# Designing an antibody against ribonuclease VapC1

The target is ribonuclease VapC1 from Aquifex aeolicus: MNSEKVFVDGNVIVDIFDERRVNHKYSVQAIRILLANKFDLLTSSDLITTVYYVLSKIDKKKALSDIKEVVNILEIIPFGKAEVEKAIELMEGDKNFKDLEDTLQYVLAKKEGCKLILSNDKSFYSPDIEVLTTEEFCERWNTL

The starting antibody Fv, numbered sequentially along each chain: VH: EVTLKESGPALVKPTQTLTLTCTFSGFSGNPGKMVFGWIRQPPGKALEWLANIFLISIFDYNPSLKNRLTISKDTSKNQVVLTMTNMDPVDTATYYCARLRVNVFEVWGQGTMVTVSS VL: DIQMTQSPSSLSASVGDRVTITCLASEDLNNYLAWYQQKPGKAPKLLIYAADTLQSGVPSRFSGSGSGTDYTLTISSLQPEDFATYYCQQALDFDLTFGGGTKVEIK

Predicted starting complex, target first:
């Protein structure tokens, strides 16, 4: 039986491990809901190093431990030339795709058949996959 | 199907710290994604939820007991550990570990009886 | 914290009887409710989750119903092995709470 696939953006991952971030509470709650309900959680391989970089500025030893936990629970989507070329094509053909990193995240989420992208970046563009902030996700859970 | 087994002391003196270990086995898939909880039941009384652990860094405690509880998970040892400080005779109960799914306890250990007395 | 009120606290019934147990929540659970069976000296066993979904291996004589704040467990034809204590549990928030239990005894 296939569970629903959810793409988790790097800012949500950083939120979980940094209590000082404004979205920490909602991002932790969103992950609790996802883990308790057996969703498949995915993220991209290029986000792992970005997340480590951000967290290591707080506490280098803890940051590596946090990344171990992330890799253990999220499926890491690999990418290569084909996915990068697709992201470039999208940016050239659609001005709503403003950022190469975000566009690559969209390409990977679409390729893996994700039904939802979880991101606290309000500028994250997706023409067809639903994008929710962690606050929006938690609010929707309470009405389901 | 996962199997859970609680271990720890049968007898604890008042004010001591209780440490309970839940060992899980017989599972398939990634134990890092498995969510566990602890529940207790005083003799002849209702079930009381104590704590859940989702990730090493994400866990919840019963608000009435949170200052006394610590939960941890070590997937390399296939263990979940509950520590409860300042034990009192009213804490005499059977302590269960269980696997949480959809916010319900799908699989339970057999439980371990802990008596708190002088 | 969501309060769960279970009734009756005990009941006596005969084999073959239809038994109903109720669970009232202090707020709307949106069907996030579970039922457990516990026999003396044994761990609880999950019977029903999501208000009305039977756990695998649970006999079809067990059923769950209700919505909002009011939920019911029904045993359509009580069997000798059904004499036990039954608990409801709200599964809406992460501060999990149980009902007080209903003891079902043989008449």
């Amino acid at each position: 039986m296939n569970s629903e696939k959810v793409f988790v953006d790097g800012n949500v991952i950083v939120d979980i491990f940094d209590e000082r971030r404004v979205n920490h509470k909602y991002s932790v709650q969103a992950i609790r809901i996802l883990l308790a309900n057996k969703f498949d959680l995915l993220t991209s391989s290029d986000l792992i190093t970005t997340v480590y970089y951000v967290l290591s500025k707080i506490d280098k030893k803890k940051a590596l431990s946090d990344i171990k936990e992330v890799v253990n629970i999220l499926e890491i989507i690999p990418f290569g030339k084909a996915e990068v070329e697709k992201a470039i094509e999208l940016m050239e053909g659609d001005k709503n795709f403003k950022d190469l990193e975000d566009t690559l995240q969209y390409v990977l989420a679409k390729k893996e058949g994700c039904k939802l992208i979880l991101s606290n970046d309000k500028s994250f563009y997706s023409p067809d996959i639903e994008v929710l902030t962690t606050e929006e996700f938690c609010e929707r859970w309470n009405t389901l | 199907e996962v199997t859970l087994k609680e271990s720890g002391p049968a007898l604890v003196k008042p004010t001591q710290t209780l440490t309970l270990t839940c060992t899980f086995s017989g599972f398939s898939g990634n134990p890092g994604k498995m969510v566990f909880g602890w529940i207790r039941q005083p003799p002849g009384k209702a079930l009381e939820w104590l704590a859940n652990i989702f990730l090493i860094s994400i866990f919840d405690y019963n608000p009435s007991l949170k200052n006394r509880l610590t939960i941890s998970k070590d997937t390399s040892k296939n263990q979940v550990v509950l520590t409860m400080t300042n034990m009192d005779p009213v804490d005499t109960a059977t302590y269960y570990c269980a696997r949480l799914r959809v916010n319900v306890f799908e699989v339970w250990g057999q439980g371990t009886m802990v008596t708190v007395s002088s | 914290d969501i309060q769960m009120t279970q009734s009756p606290s005990s009941l006596s019934a005969s084999v073959g009887d239809r038994v109903t147990i109720t669970c009232l929540a202090s707020e709307d659970l949106n069907n996030y409710l579970a039922w457990y069976q516990q026999k003396p000296g044994k761990a609880p066993k999950l019977l029903i989750y999501a208000a009305d979904t039977l756990q695998s291996g649970v006999p079809s004589r067990f059923s769950g119903s209700g919505s909002g704040t009011d939920y019911t467990l029904t045993i359509s034809s009580l069997q000798p092995e059904d004499f036990a204590t039954y608990y409801c549990q709200q599964a809406l928030d992460f501060d999990l709470t149980f009902g007080g239990g209903t003891k079902v005894e043989i008449k």

Every structure and binding outcome here is a computed estimate, not a measurement.

## The light-chain loops

If only improved binders are worth making, does light N30M qualify? No, predicted binding falls sharply. In CDR-L1, light Asn30 hydrogen-bonds to the backbone of target Leu144. Methionine lacks that amide, which may matter, but the candidate has no reliable pose to inspect. The starting design remains the baseline.

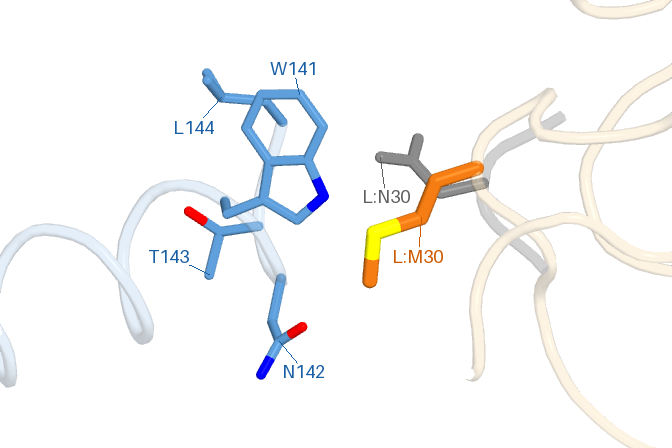
Light N30M, with the old side chain gray, the new one orange, and target Trp141 to Leu144 blue. Each close-up shows one of several predicted models, with close polar atoms joined by dashes; the text counts only contacts that most of the models share.

How does light F94L change affinity? It is predicted to lower it. In CDR-L3, light Phe94 rests against target Gln29, Arg32 and Ile33. With leucine no dependable pose emerges, perhaps because a smaller side chain covers this helix less well.

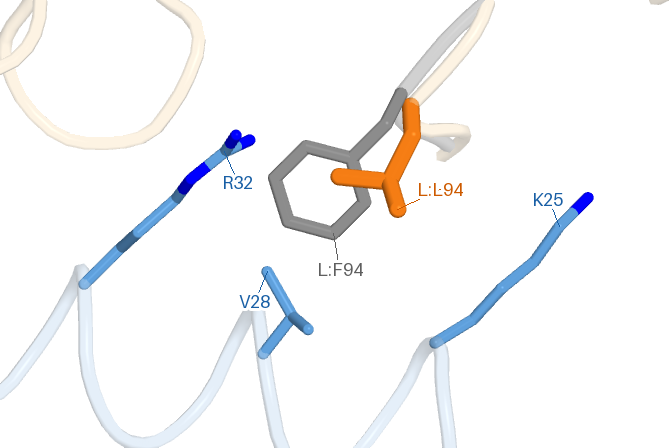
Light F94L near target Lys25, Val28 and Arg32, with the old binder overlaid on the new pose.

Does light L92Y gain or lose affinity against the baseline? It makes a large predicted gain and becomes the baseline. Light Leu92, in CDR-L3, only grazes target Trp141, and tyrosine finds no lasting partner, so local contacts do not explain the gain. The antibody repositions, bringing heavy Val35, Phe54 and Leu55 against target Arg32, Ile31 and Phe17, respectively.

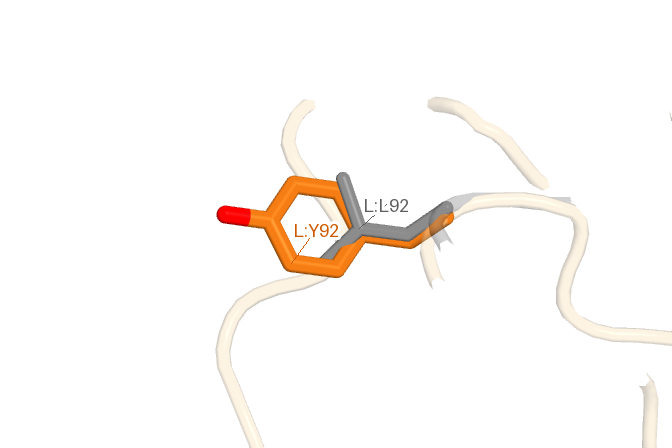
Light L92Y, with the old binder overlaid on the new pose and no target residue close enough to draw.

## The heavy-chain loops and CDR-L1

Does heavy S57R earn a place among improved binders? No, modelled binding drops steeply. In CDR-H2, heavy Ser57 hydrogen-bonds to target Asp66. Arginine forms a salt bridge there and bonds to the backbone of target Phe17, but also lies against positively charged target Lys62. Repulsion, along with heavy Leu55 and Ile58 leaving target Phe17, may outweigh the new bonds.

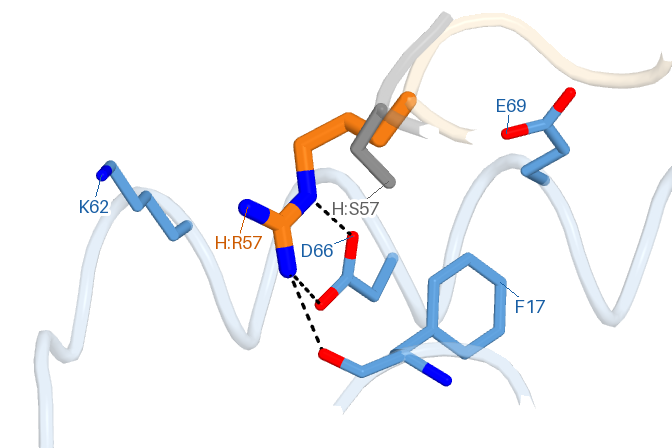
Heavy S57R among target Phe17, Lys62, Asp66 and Glu69.

What does light Y32R do to affinity? It is expected to leave it about unchanged, so the baseline stays. In CDR-L1, light Tyr32 bonds to the backbone of target Trp141 and leans on target Leu144. Arginine bonds to both backbones and lies against the tryptophan. The pose moves, and gains and losses apparently balance.

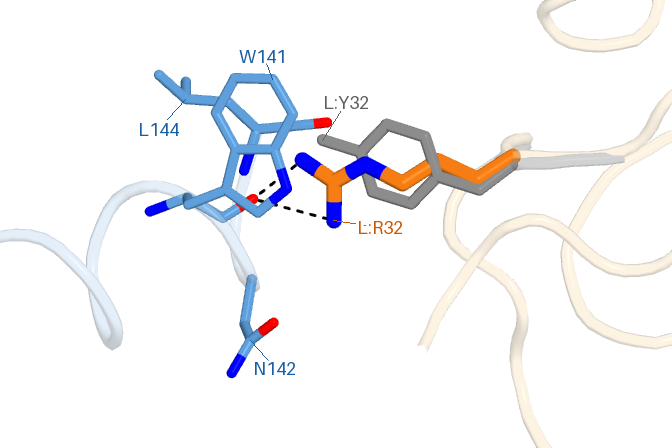
Light Y32R near target Trp141, Asn142 and Leu144, with the old binder overlaid on the new pose.

Is affinity gained or lost when heavy V35I accompanies light Y32R? Neither; predicted affinity holds, and neither replacement is kept. In CDR-H1, heavy Ile35 meets target Arg32 just as valine does, suggesting that the extra carbon adds little. Light Arg32 trades tyrosine's contacts with target Trp141 and Leu144 for packing and a hydrogen bond at target Asn142.

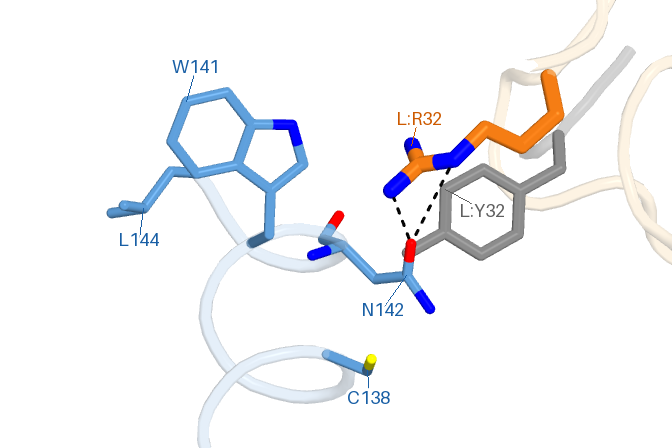
Light Y32R near target Cys138, Trp141, Asn142 and Leu144.

Would heavy L55M pass a screen for better binding? No, computed binding goes down. In CDR-H2, heavy Leu55 touches target Phe17, Glu69 and Ile73. Methionine exchanges target Phe17 for Leu35 as the pose changes, while heavy Lys33 leaves target Leu35 and Ile73. Branched leucine may fit this largely hydrophobic patch better than a flexible chain.

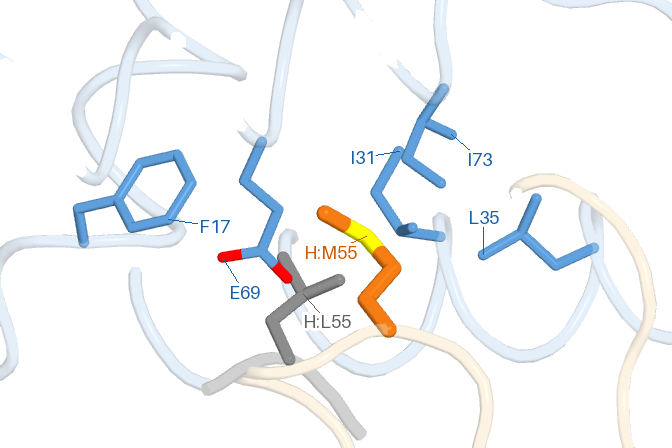
Heavy L55M among target Phe17, Ile31, Leu35, Glu69 and Ile73.

How do heavy G32Y and heavy R101Y together affect affinity? They raise it slightly in the prediction, and both join the baseline. In CDR-H1, heavy Gly32 scarcely reaches target Asn72 and Ile73, whereas tyrosine covers both and hydrogen-bonds to target Glu69. In CDR-H3, heavy Arg101 skims target Ala36, whereas tyrosine settles on it and bonds to target Asn37 and Trp141. Both rings add packing and a polar tip, but neither can be credited alone.

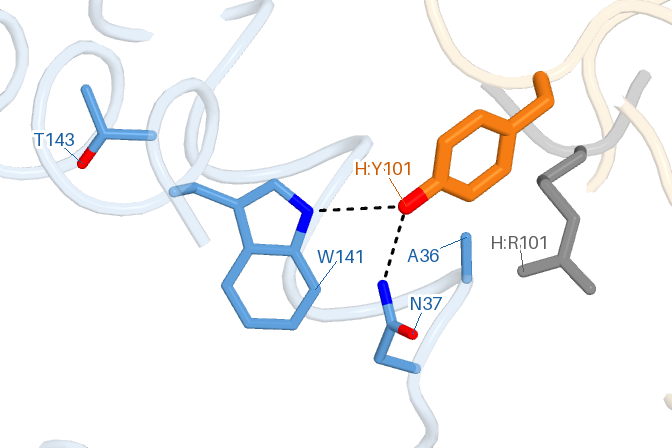
Heavy R101Y near target Ala36, Asn37, Trp141 and Thr143.

On this baseline, does light Y32R gain or lose affinity? Neither; modelled affinity is conserved, and tyrosine stays. Light Tyr32 now bonds to the backbone of target Cys138 and rests on target Asn142. Arginine bonds to the backbones of target Trp141, Asn142 and Leu144, but in the altered pose heavy Tyr32 loses its bond to target Glu69. Local gains seem to be offset elsewhere.

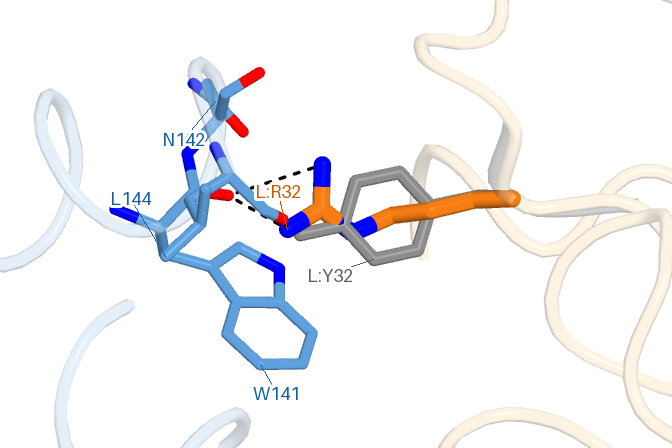
Light Y32R beside target Trp141, Asn142 and Leu144, with the old binder overlaid on the new pose.

Does light Y32N with light D93E count as an improvement? No, predicted binding is much weaker. Light Asn32 gives up tyrosine's hold on target Cys138 and Asn142, possibly for lack of reach. In CDR-L3, light Asp93 brushes target Lys25, while glutamate has no stable partner. The pose also moves, and the two effects cannot be separated.

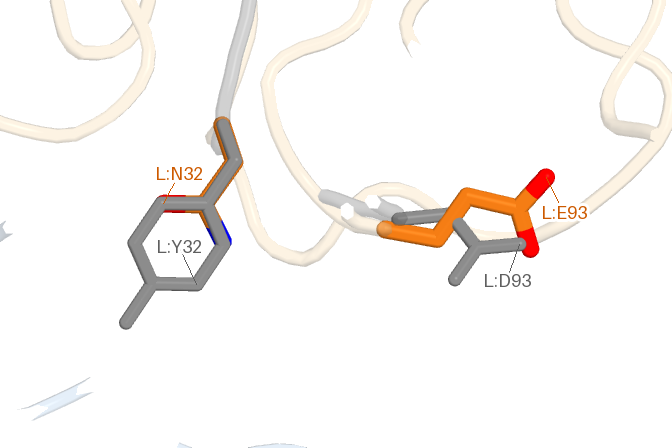
Light Y32N and D93E, with the old binder overlaid on the new pose and no target residue within drawing range.

## CDR-H2 and the light-chain contacts

How does heavy I56K alter affinity? It is expected to lower it. Both residues bond to target Glu69 through the CDR-H2 backbone, and lysine gains no salt bridge there. The antibody shifts and neighbouring heavy Ser57 loses its backbone bond to that glutamate, so the cost may be indirect.

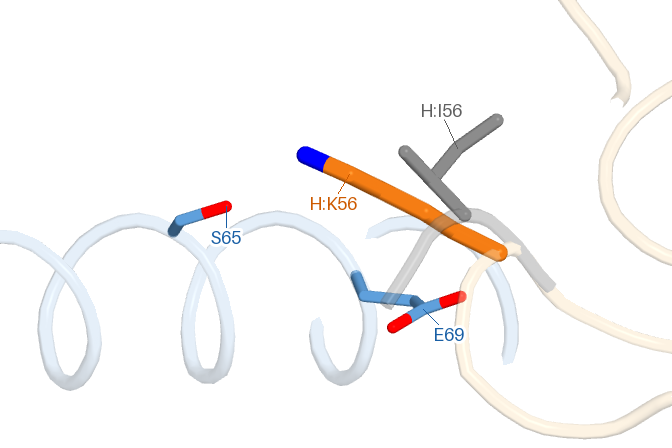
Heavy I56K near target Ser65 and Glu69.

Does the light F94Y candidate gain or lose affinity? It suffers a large predicted loss. Light Phe94 now sits against target His24, Lys25 and Val28, while tyrosine, in a displaced pose, only skims target Gln29 and Arg32. Its hydroxyl may be hard to accommodate. Since leucine also fares poorly, the site seems to prefer a plain aromatic ring.

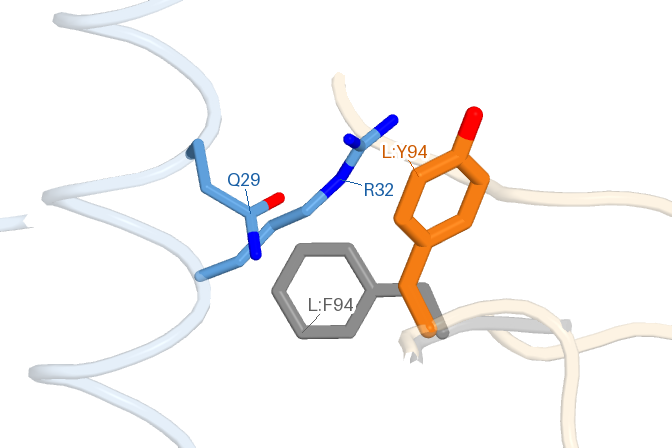
Light F94Y near target Gln29 and Arg32, with the old binder overlaid on the new pose.

On a budget reserved for stronger binders, is heavy F54D with heavy I58V worth making? No, computed binding falls greatly, and no trustworthy pose remains. In CDR-H2, heavy Phe54 covers target Ile31, Arg32 and Leu35, and heavy Ile58 meets target Ile16 and Phe17. Aspartate brings charge to a largely nonpolar surface and valine shortens the reach; either or both could be responsible.

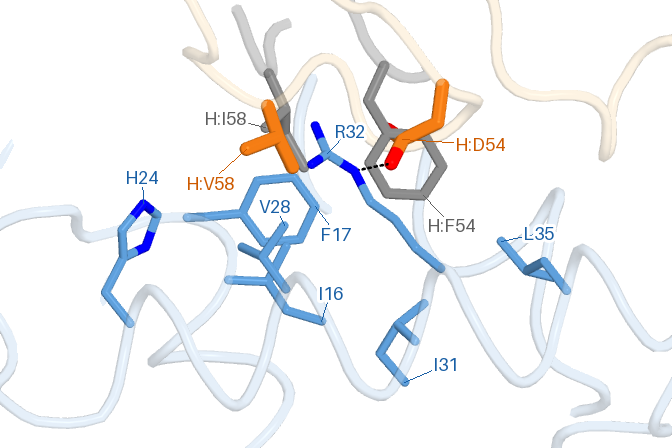
Heavy F54D and I58V near target Ile16, Phe17, Ile31, Arg32 and Leu35.

What happens to affinity with light N30S? It is predicted to stay about level, and the replacement is not kept. Light Asn30 now bonds to target Asn142 through its own backbone, which serine also does. Given methionine's result on the starting design, a small polar residue may suit this position.

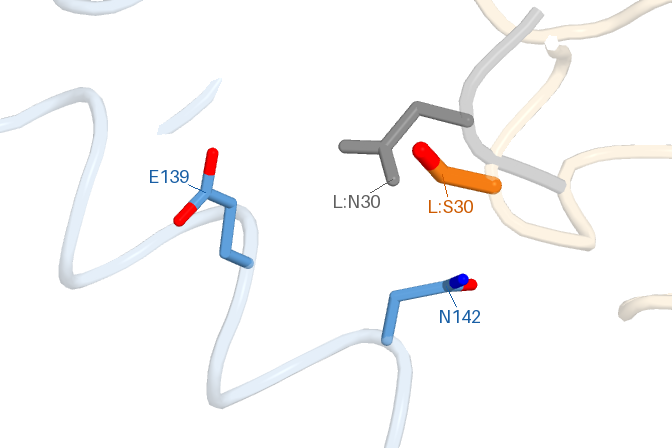
Light N30S near target Glu139 and Asn142.

Does heavy D60Y gain or lose affinity relative to the baseline? It gains predicted affinity and is carried forward. In CDR-H2, heavy Asp60 forms a salt bridge with target Arg32, whereas tyrosine hydrogen-bonds to target His24. Heavy Tyr32 also settles against target Glu69, and light Asn31 adds a backbone bond to target Asn142. The salt bridge appears dispensable, perhaps because stripping water from charges offsets their attraction.

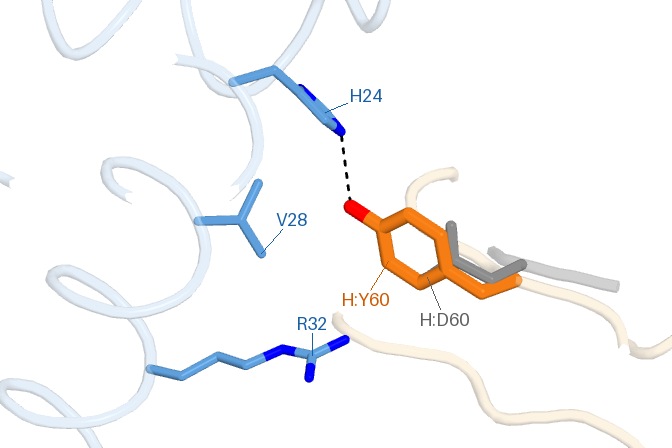
Heavy D60Y near target His24, Val28 and Arg32.

Does light A50K qualify as a better binder? No, modelled binding is flat, so alanine stays. In CDR-L2, light Ala50 hardly reaches target Asn142. Lysine lies along target Trp141 and Asn142 and bonds to the backbones of target Trp141 and Leu144. However, heavy Ile58 leaves target Ile16 and Val28, which may cancel the benefit.

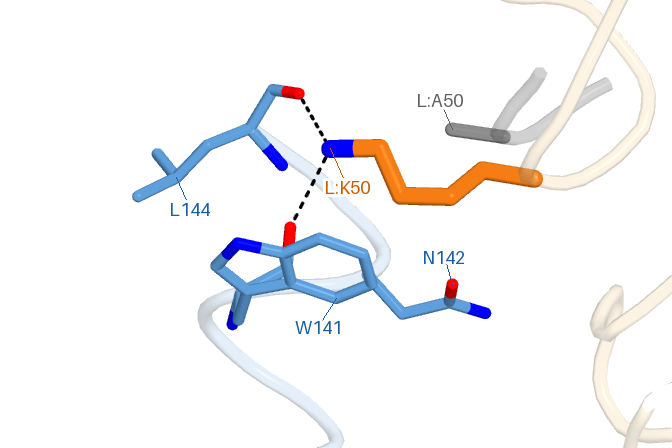
Light A50K near target Trp141, Asn142 and Leu144.

## The whole interface

The best design carries light L92Y and heavy G32Y, R101Y and D60Y, and is predicted to bind far better than the start: VH: EVTLKESGPALVKPTQTLTLTCTFSGFSGNPYKMVFGWIRQPPGKALEWLANIFLISIFYYNPSLKNRLTISKDTSKNQVVLTMTNMDPVDTATYYCARLYVNVFEVWGQGTMVTVSS VL: DIQMTQSPSSLSASVGDRVTITCLASEDLNNYLAWYQQKPGKAPKLLIYAADTLQSGVPSRFSGSGSGTDYTLTISSLQPEDFATYYCQQAYDFDLTFGGGTKVEIK

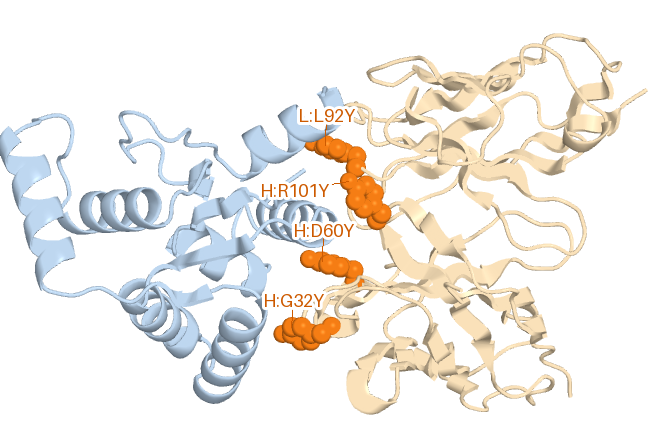
The final complex, with the target pale blue, the binder pale orange, and the side chains of light L92Y and heavy G32Y, R101Y and D60Y as orange spheres.

The predictions favor a hydrophobic core against the target's helices. Heavy Phe54 covers target Ile31, Arg32 and Leu35, branched heavy Leu55 and Ile58 meet target Ile73 and Phe17 respectively, and light Phe94 lies on target Lys25, Val28 and Gln29. Heavy Ile56 and small, polar Ser57 hold target Glu69 through hydrogen bonds.

Around this core they favor tyrosines. In the final model, light Tyr92 bonds to target Tyr26 and heavy Tyr60 to target His24. Heavy Tyr32 and Tyr101, supported only as a pair, bond to target Glu69 and Asn37.

They disfavor long, positive side chains at heavy 56 and 57, methionine at heavy 55 or light 30, and leucine or tyrosine at light 94, as well as the pairs heavy F54D with I58V and light Y32N with D93E. Extra hydrogen bonds to the target's C-terminal end, from light Arg32 or Lys50, bring no predicted gain.